The target was a DUF2019 domain-containing protein from Bacillaceae. Its binding site was a largely helical surface, with a few loop residues, on which aromatic and aliphatic side chains lay among charged ones. The binder was a nanobody. Nothing was tested at the bench: all structures and effects on binding were computed predictions.

Target sequence: MDERVNKFKEIAKKRWEYLNNDDSTKGNKYYDELLSIAKDLHSENKLHELCVLLENENIGVQFESASKLLTLSIDKVVKTLETITEKKGTLPFSAKMTLRQWRAGNLKF

Starting nanobody, numbered sequentially along the chain: QVQLQESGGGLVQPGGSLRLSCAASGFTFSENSMYWVRQAPEKGLEWVSTILGGDDTTYYKDSVKGRFTVSRDNAKNTLYLQMNSLKPEDAAQYYCATSIFEGLGMKFYRGQGTQVTVSS

Predicted complex (target, then binder):
């Protein structure tokens, strides 16, 4: 397993800790790091290694990994996001909009 | 630069009404989801309502459903929350927020808030 998978997991946990504590500035900076890691993995044909994170206990980790994996057309990825849309809070709406963008063909690396 | 500014808060008696407004700039208003969240003293942030980007589908926290209405005017870049039948538990600082789609996910922004007080 590429060491960047664990780094992605830890950054996703930090992002959602900051977002849940009303610090979107830091949460947004961590998003940039997550996207950078995903782009690097994608360019090396290793993006699928994030799939281990779909079952992580942290819902923020689930969301961040699933949203980057959508381009691989894996059934489990879509089901992970659909499950998140059934939760409470603001994260479900991010999942709804991500699925909508993907179904419209608008998600691209 | 994303900017969000809430207004319309105030003091109201139980059963009364208020309309909150949120002026938005710095992003494509109609294409991004908008949210109302609130925070009572010594409590965490609580989601209240959502209006989705694109199609304006609306969602509400169960305890405000039927009493609150979220809407927006895309021509004025303004989000609204009509609050009817206000209860003491609705008293809080109310914030408008947005999630802006960027690449494969979203960034979040929040305003400074407006205070709603409900007392007899």
């Amino acid at each position: 397993m590429d060491e960047r998978v664990n780094k992605f997991k830890e950054i996703a946990k930090k992002r959602w800790e900051y977002l849940n504590n009303d610090d979107s500035t830091k949460g947004n900076k961590y998003y940039d790091e997550l996207l950078s890691i995903a782009k690097d993995l994608h360019s090396e044909n290793k993006l699928h290694e994030l799939c281990v994170l779909l079952e992580n206990e942290n819902i923020g980790v689930q969301f961040e990994s699933a949203s980057k994996l959508l381009t691989l057309s894996i059934d489990k990825v879509v089901k992970t996001l659909e499950t998140i849309t059934e939760k409470k809070g603001t994260l479900p709406f991010s999942a709804k909009m991500t699925l909508r963008q993907w179904r419209a063909g608008n998600l691209k690396f | 630069q994303v900017q969000l500014q809430e207004s319309g808060g105030g003091l109201v008696q139980p059963g009364g009404s208020l309309r909150l407004s949120c002026a938005a700039s710095g992003f494509t208003f109609s294409e991004n989801s908008m949210y109302w969240v609130r925070q009572a003293p010594e409590k965490g942030l609580e989601w209240v309502s959502t209006i989705l980007g694109g199609d304006d589908t609306t969602y509400y926290k169960d305890s405000v459903k039927g009493r609150f209405t979220v809407s927006r005017d895309n021509a004025k870049n303004t989000l609204y929350l009509q609050m009817n039948s206000l209860k003491p538990e609705d008293a809080a600082q109310y914030y408008c927020a947005t999630s802006i789609f960027e690449g494969l996910g979203m960034k979040f922004y929040r305003g400074q808030g407006t205070q709603v007080t409900v007392s007899s």

At the outset, the binder's CDR1, CDR2 and nearby framework gathered around target Phe93, while CDR3 reached across target Arg15, Tyr31 and Met97. Each round made one substitution in the incumbent, the best binder so far.

With Tyr59 to Val in CDR2, the binder's predicted hold on the target was essentially unchanged. The tyrosine had rested against target Phe93 and Lys96; valine kept Phe93 and met target Lys88, which also formed a salt bridge with binder Asp62. Gains and losses apparently balanced, and Tyr59 stayed.

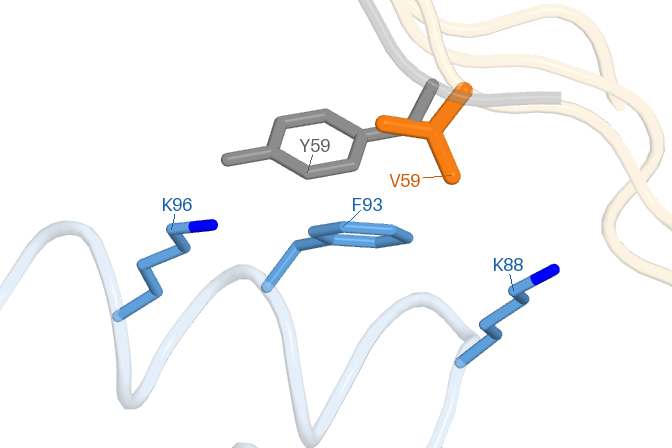
Tyr59 to Val beside target Lys88, Phe93 and Lys96, with the old side chain gray, the new one orange and target residues blue. Here and below, any dashes link polar atoms that lie close in one sampled model; the text counts only contacts that most of the models share.

Swapped into the incumbent, Lys107 to Ile in CDR3 impaired predicted binding. Both side chains lay against target Asn28 and Tyr31, but only lysine could pair with target Asp32. Giving up a polar interaction with no polar replacement probably contributed to the loss.

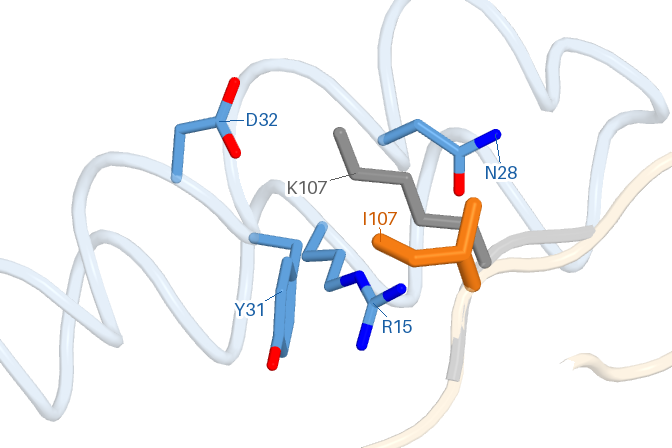
Lys107 to Ile, with target Arg15, Asn28, Tyr31 and Asp32.

With Lys107 to Glu in place, computed binding fell sharply. The variant could not be positioned reliably, so its contacts were unknown. Repulsion was a plausible cause, since an acid had replaced the positive partner of target Asp32.

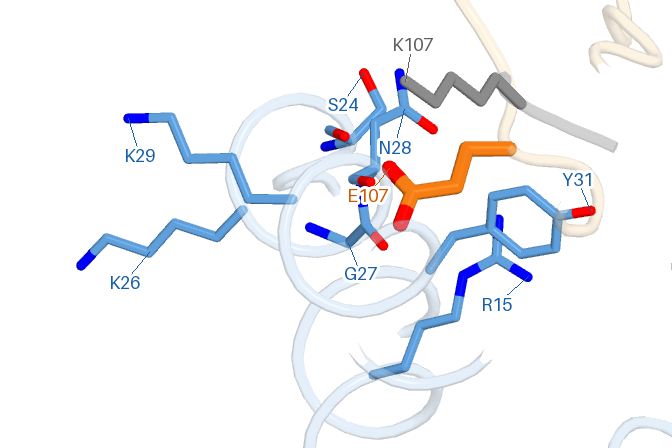
Lys107 to Glu, laid onto the earlier design's pose, near target Arg15, Asn28 and Tyr31.

In the next round, Gly105 to Glu in CDR3 greatly lowered predicted binding. The glycine backbone had been hydrogen-bonded to target Tyr31, and no dependable arrangement emerged for the variant. Glycine fits tight spaces and adopts backbone angles that other residues resist; either property may have mattered.

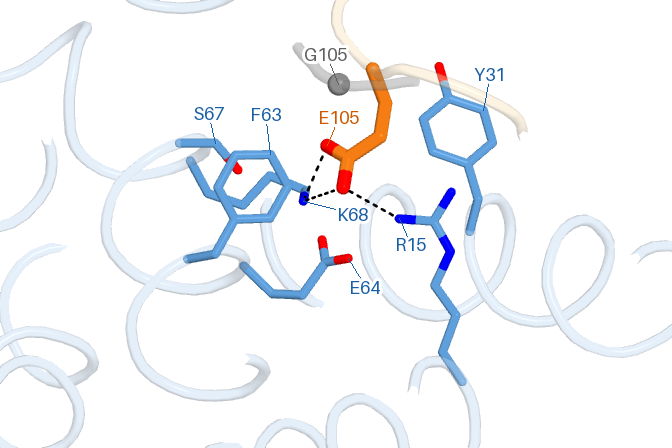
Gly105 to Glu among target Tyr31, Glu64, Ser67 and Lys68.

Relative to the incumbent, Lys107 to Asn was predicted to bind about equally well. Asparagine lost the salt bridge to target Asp32, but stayed against target Asn28 and Tyr31 and added a hydrogen bond to target Arg15. One polar interaction seemed able to stand in for another, though Lys107 was retained.

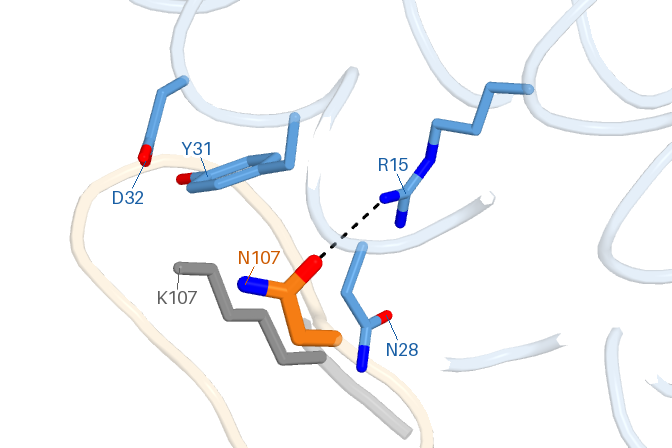
Lys107 to Asn, with target Arg15, Asn28, Tyr31 and Asp32.

Following Tyr109 to Ala in CDR3, the binder was expected to hold the target about as tightly as the incumbent. The tyrosine had only grazed target Ser24 and Asn28, and alanine still brushed Ser24. The ring appeared to add little, but removing it brought no advantage and it was kept.

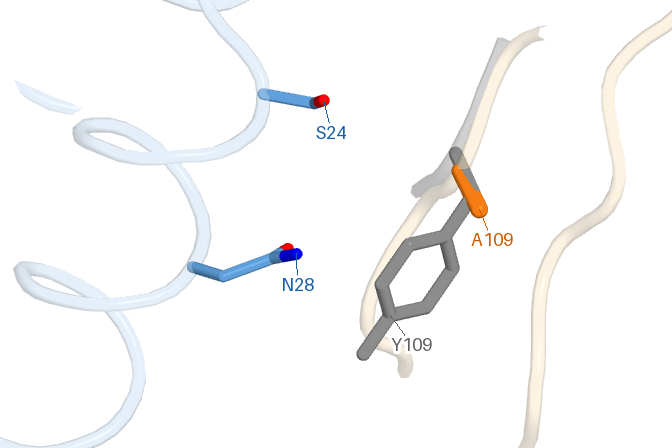
Tyr109 to Ala near target Ser24 and Asn28.

With Gly105 to Met, the modelled grip loosened. Methionine touched target Tyr31, Leu35 and Lys68, but the position's backbone hydrogen bond to Tyr31 disappeared, and binder Leu104 lost contact with Leu35. The added bulk probably disturbed the seating of the loop.

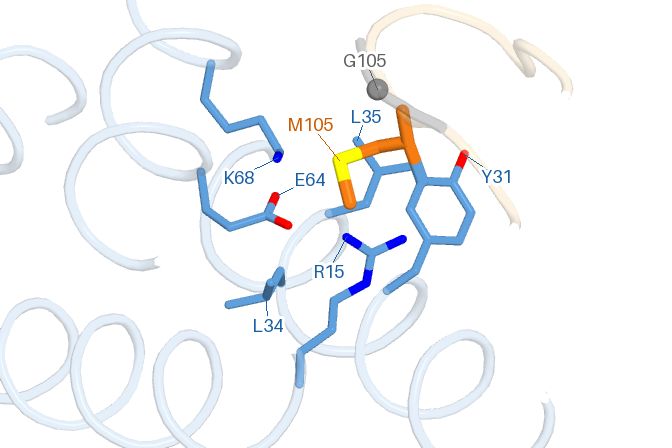
Gly105 to Met among target Tyr31, Leu35, Glu64 and Lys68.

Introduced into the incumbent, Phe101 to Met in CDR3 did not appreciably alter predicted binding. Methionine preserved the ring's contacts with target Gln101 and Leu107 and also reached target Thr98. A flexible hydrophobic chain seemed to serve as well as an aromatic one, and Phe101 remained.

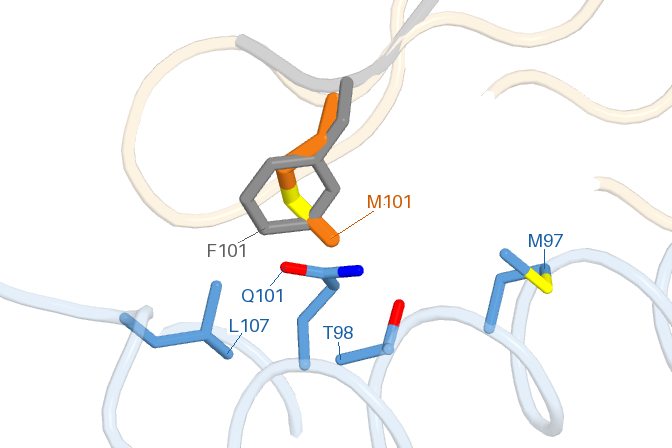
Phe101 to Met, with target Met97, Thr98, Gln101 and Leu107.

With Lys107 to Val in place, predicted binding fell. Like isoleucine, valine stayed against target Asn28 and Tyr31 but forfeited the bridge to target Asp32. Both residues are nonpolar and branch next to the backbone, so either polarity or shape could have explained why they fared worse than asparagine.

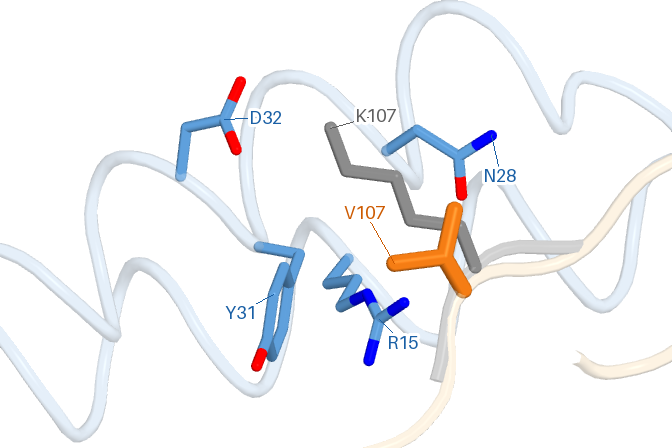
Lys107 to Val, with target Arg15, Asn28, Tyr31 and Asp32.

In CDR2, Gly53 to Lys lowered computed binding severely. The glycine backbone had formed a hydrogen bond with target Arg100, whereas the variant yielded no trustworthy placement. A long, positive side chain may have crowded the loop or repelled the arginine.

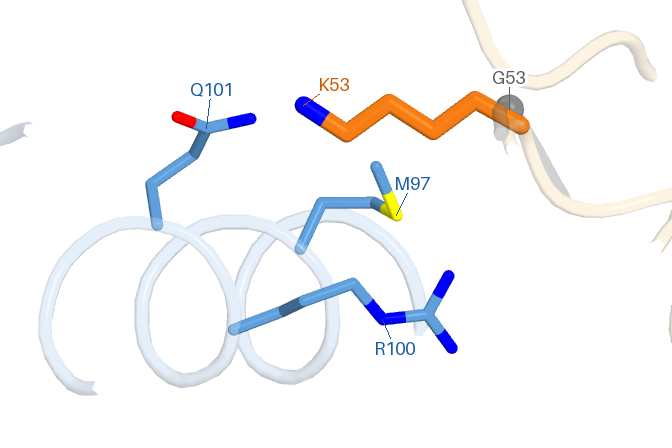
Gly53 to Lys, laid onto the earlier design's pose, near target Met97, Arg100 and Gln101.

Compared with the incumbent, still the starting design, Thr57 to Glu in CDR2 was predicted to bind better. Threonine had made no lasting contact, while glutamate formed a salt bridge with target Arg100, already a partner of binder Asp55. The added charge pairing probably outweighed losses that included the hydrogen bond from binder Gly53 to that arginine. This variant became the incumbent.

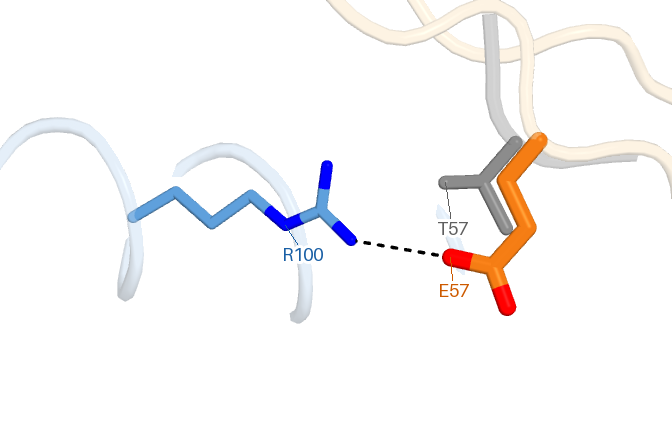
Thr57 to Glu beside target Arg100.

Following Met106 to Leu in CDR3, the binder was expected to bind more tightly. Leucine kept the backbone hydrogen bond to target Arg15 and the contact with target Ser94, but no longer touched target Met97. Elsewhere, binder Leu45 in the framework gained a backbone hydrogen bond with target Asn20 and a contact with target Asp22. These mixed changes did not clearly explain the gain. Leu106 was carried forward with Glu57.

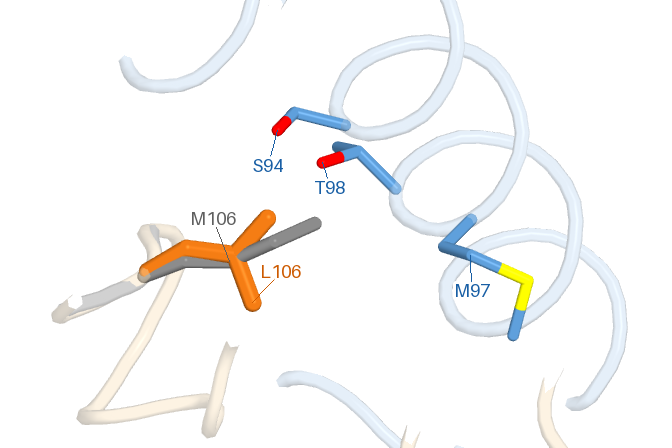
Met106 to Leu, with target Ser94, Met97 and Thr98.

With Gly105 to Leu, the predicted hold loosened greatly. Leucine lay against target Tyr31 and Leu35, but the position again lost its backbone hydrogen bond, and binder Leu104 parted from target Lys68. Acidic and hydrophobic replacements had now both fared poorly, suggesting that the difficulty was side-chain bulk itself.

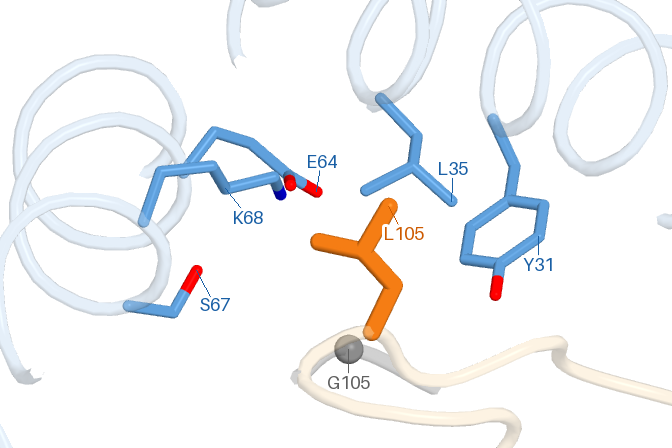
Gly105 to Leu among target Tyr31, Leu35, Ser67 and Lys68.

Swapped into the incumbent, Ser99 to Glu in CDR3 boosted predicted binding. Serine had lacked a steady partner, whereas glutamate lay against target Ser94 and hydrogen-bonded to it. Binder Tyr59 also gained a hydrogen bond to target Lys96. The longer side chain probably spanned a gap that serine could not, and Glu99 joined the incumbent.

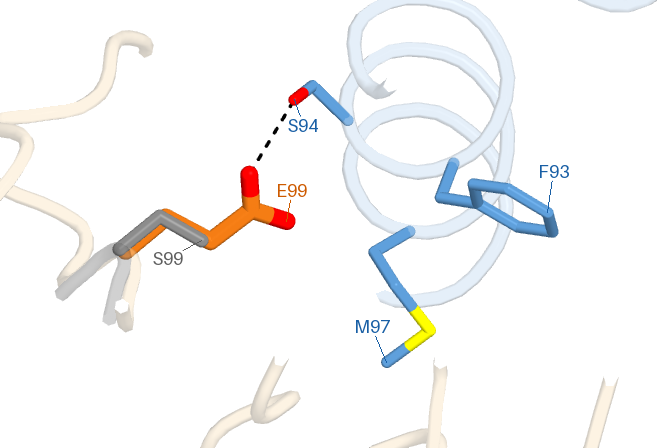
Ser99 to Glu, with target Phe93, Ser94 and Met97.

With Tyr35 to Met in place in CDR1, modelled binding fell. Tyrosine had contacted both target Thr90 and Phe93, while methionine reached only Thr90. Lost packing between the aromatic side chains was the likely cost, and Tyr35 stayed.

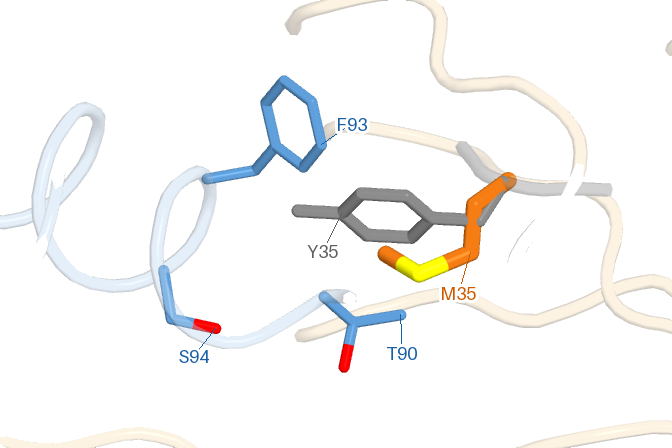
Tyr35 to Met, with target Thr90, Phe93 and Ser94.

Back in CDR2, Asp55 to Lys kept predicted binding about steady. Aspartate had paired with target Arg100, and lysine found no stable partner. Binder Glu57, whose own bridge to Arg100 had lapsed in the incumbent, formed it again, which may have cushioned the charge reversal. Asp55 was retained.

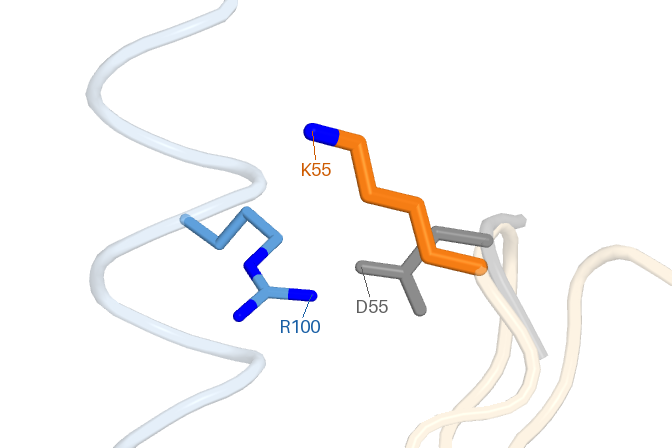
Asp55 to Lys beside target Arg100.

The best design of the series combined Thr57 to Glu, Met106 to Leu and Ser99 to Glu. It was predicted to bind far better than the start, and its interface was modelled with confidence.

Final sequence: QVQLQESGGGLVQPGGSLRLSCAASGFTFSENSMYWVRQAPEKGLEWVSTILGGDDETYYKDSVKGRFTVSRDNAKNTLYLQMNSLKPEDAAQYYCATEIFEGLGLKFYRGQGTQVTVSS

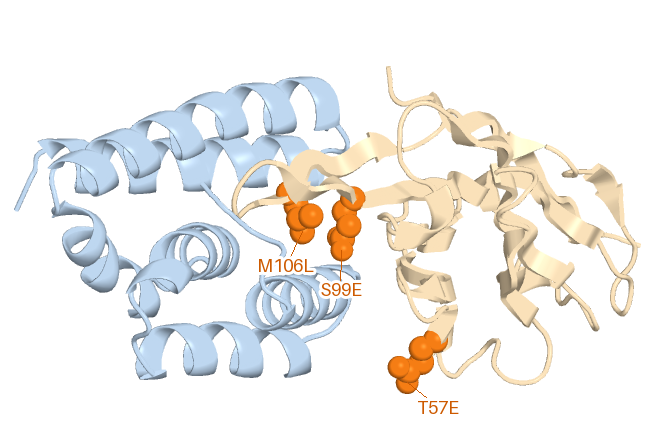
The whole final complex, with the target pale blue, the binder pale orange and side chains that differ from the start as orange spheres.

The predictions favored a binder that surrounded target Phe93 with its Tyr35, Trp47, Thr50, Leu52 and Tyr59. The ring at position 35 appeared to matter, whereas position 59 tolerated valine in the starting design. They also favored an acid in CDR2, at position 55 or 57, within reach of target Arg100.

In CDR3, the preferred residues were glutamate at 99 to reach target Ser94, glycine at 105 beside target Tyr31, leucine at 106, and lysine or asparagine at 107, while either phenylalanine or methionine served at 101. Binder Leu104 and Phe108 supplied further packing, and binder Arg110 paired with target Asp22, although these positions were never varied. The models disfavored added bulk at binder position 105, lysine at 53, methionine at 35, and an acidic or branched nonpolar side chain at 107.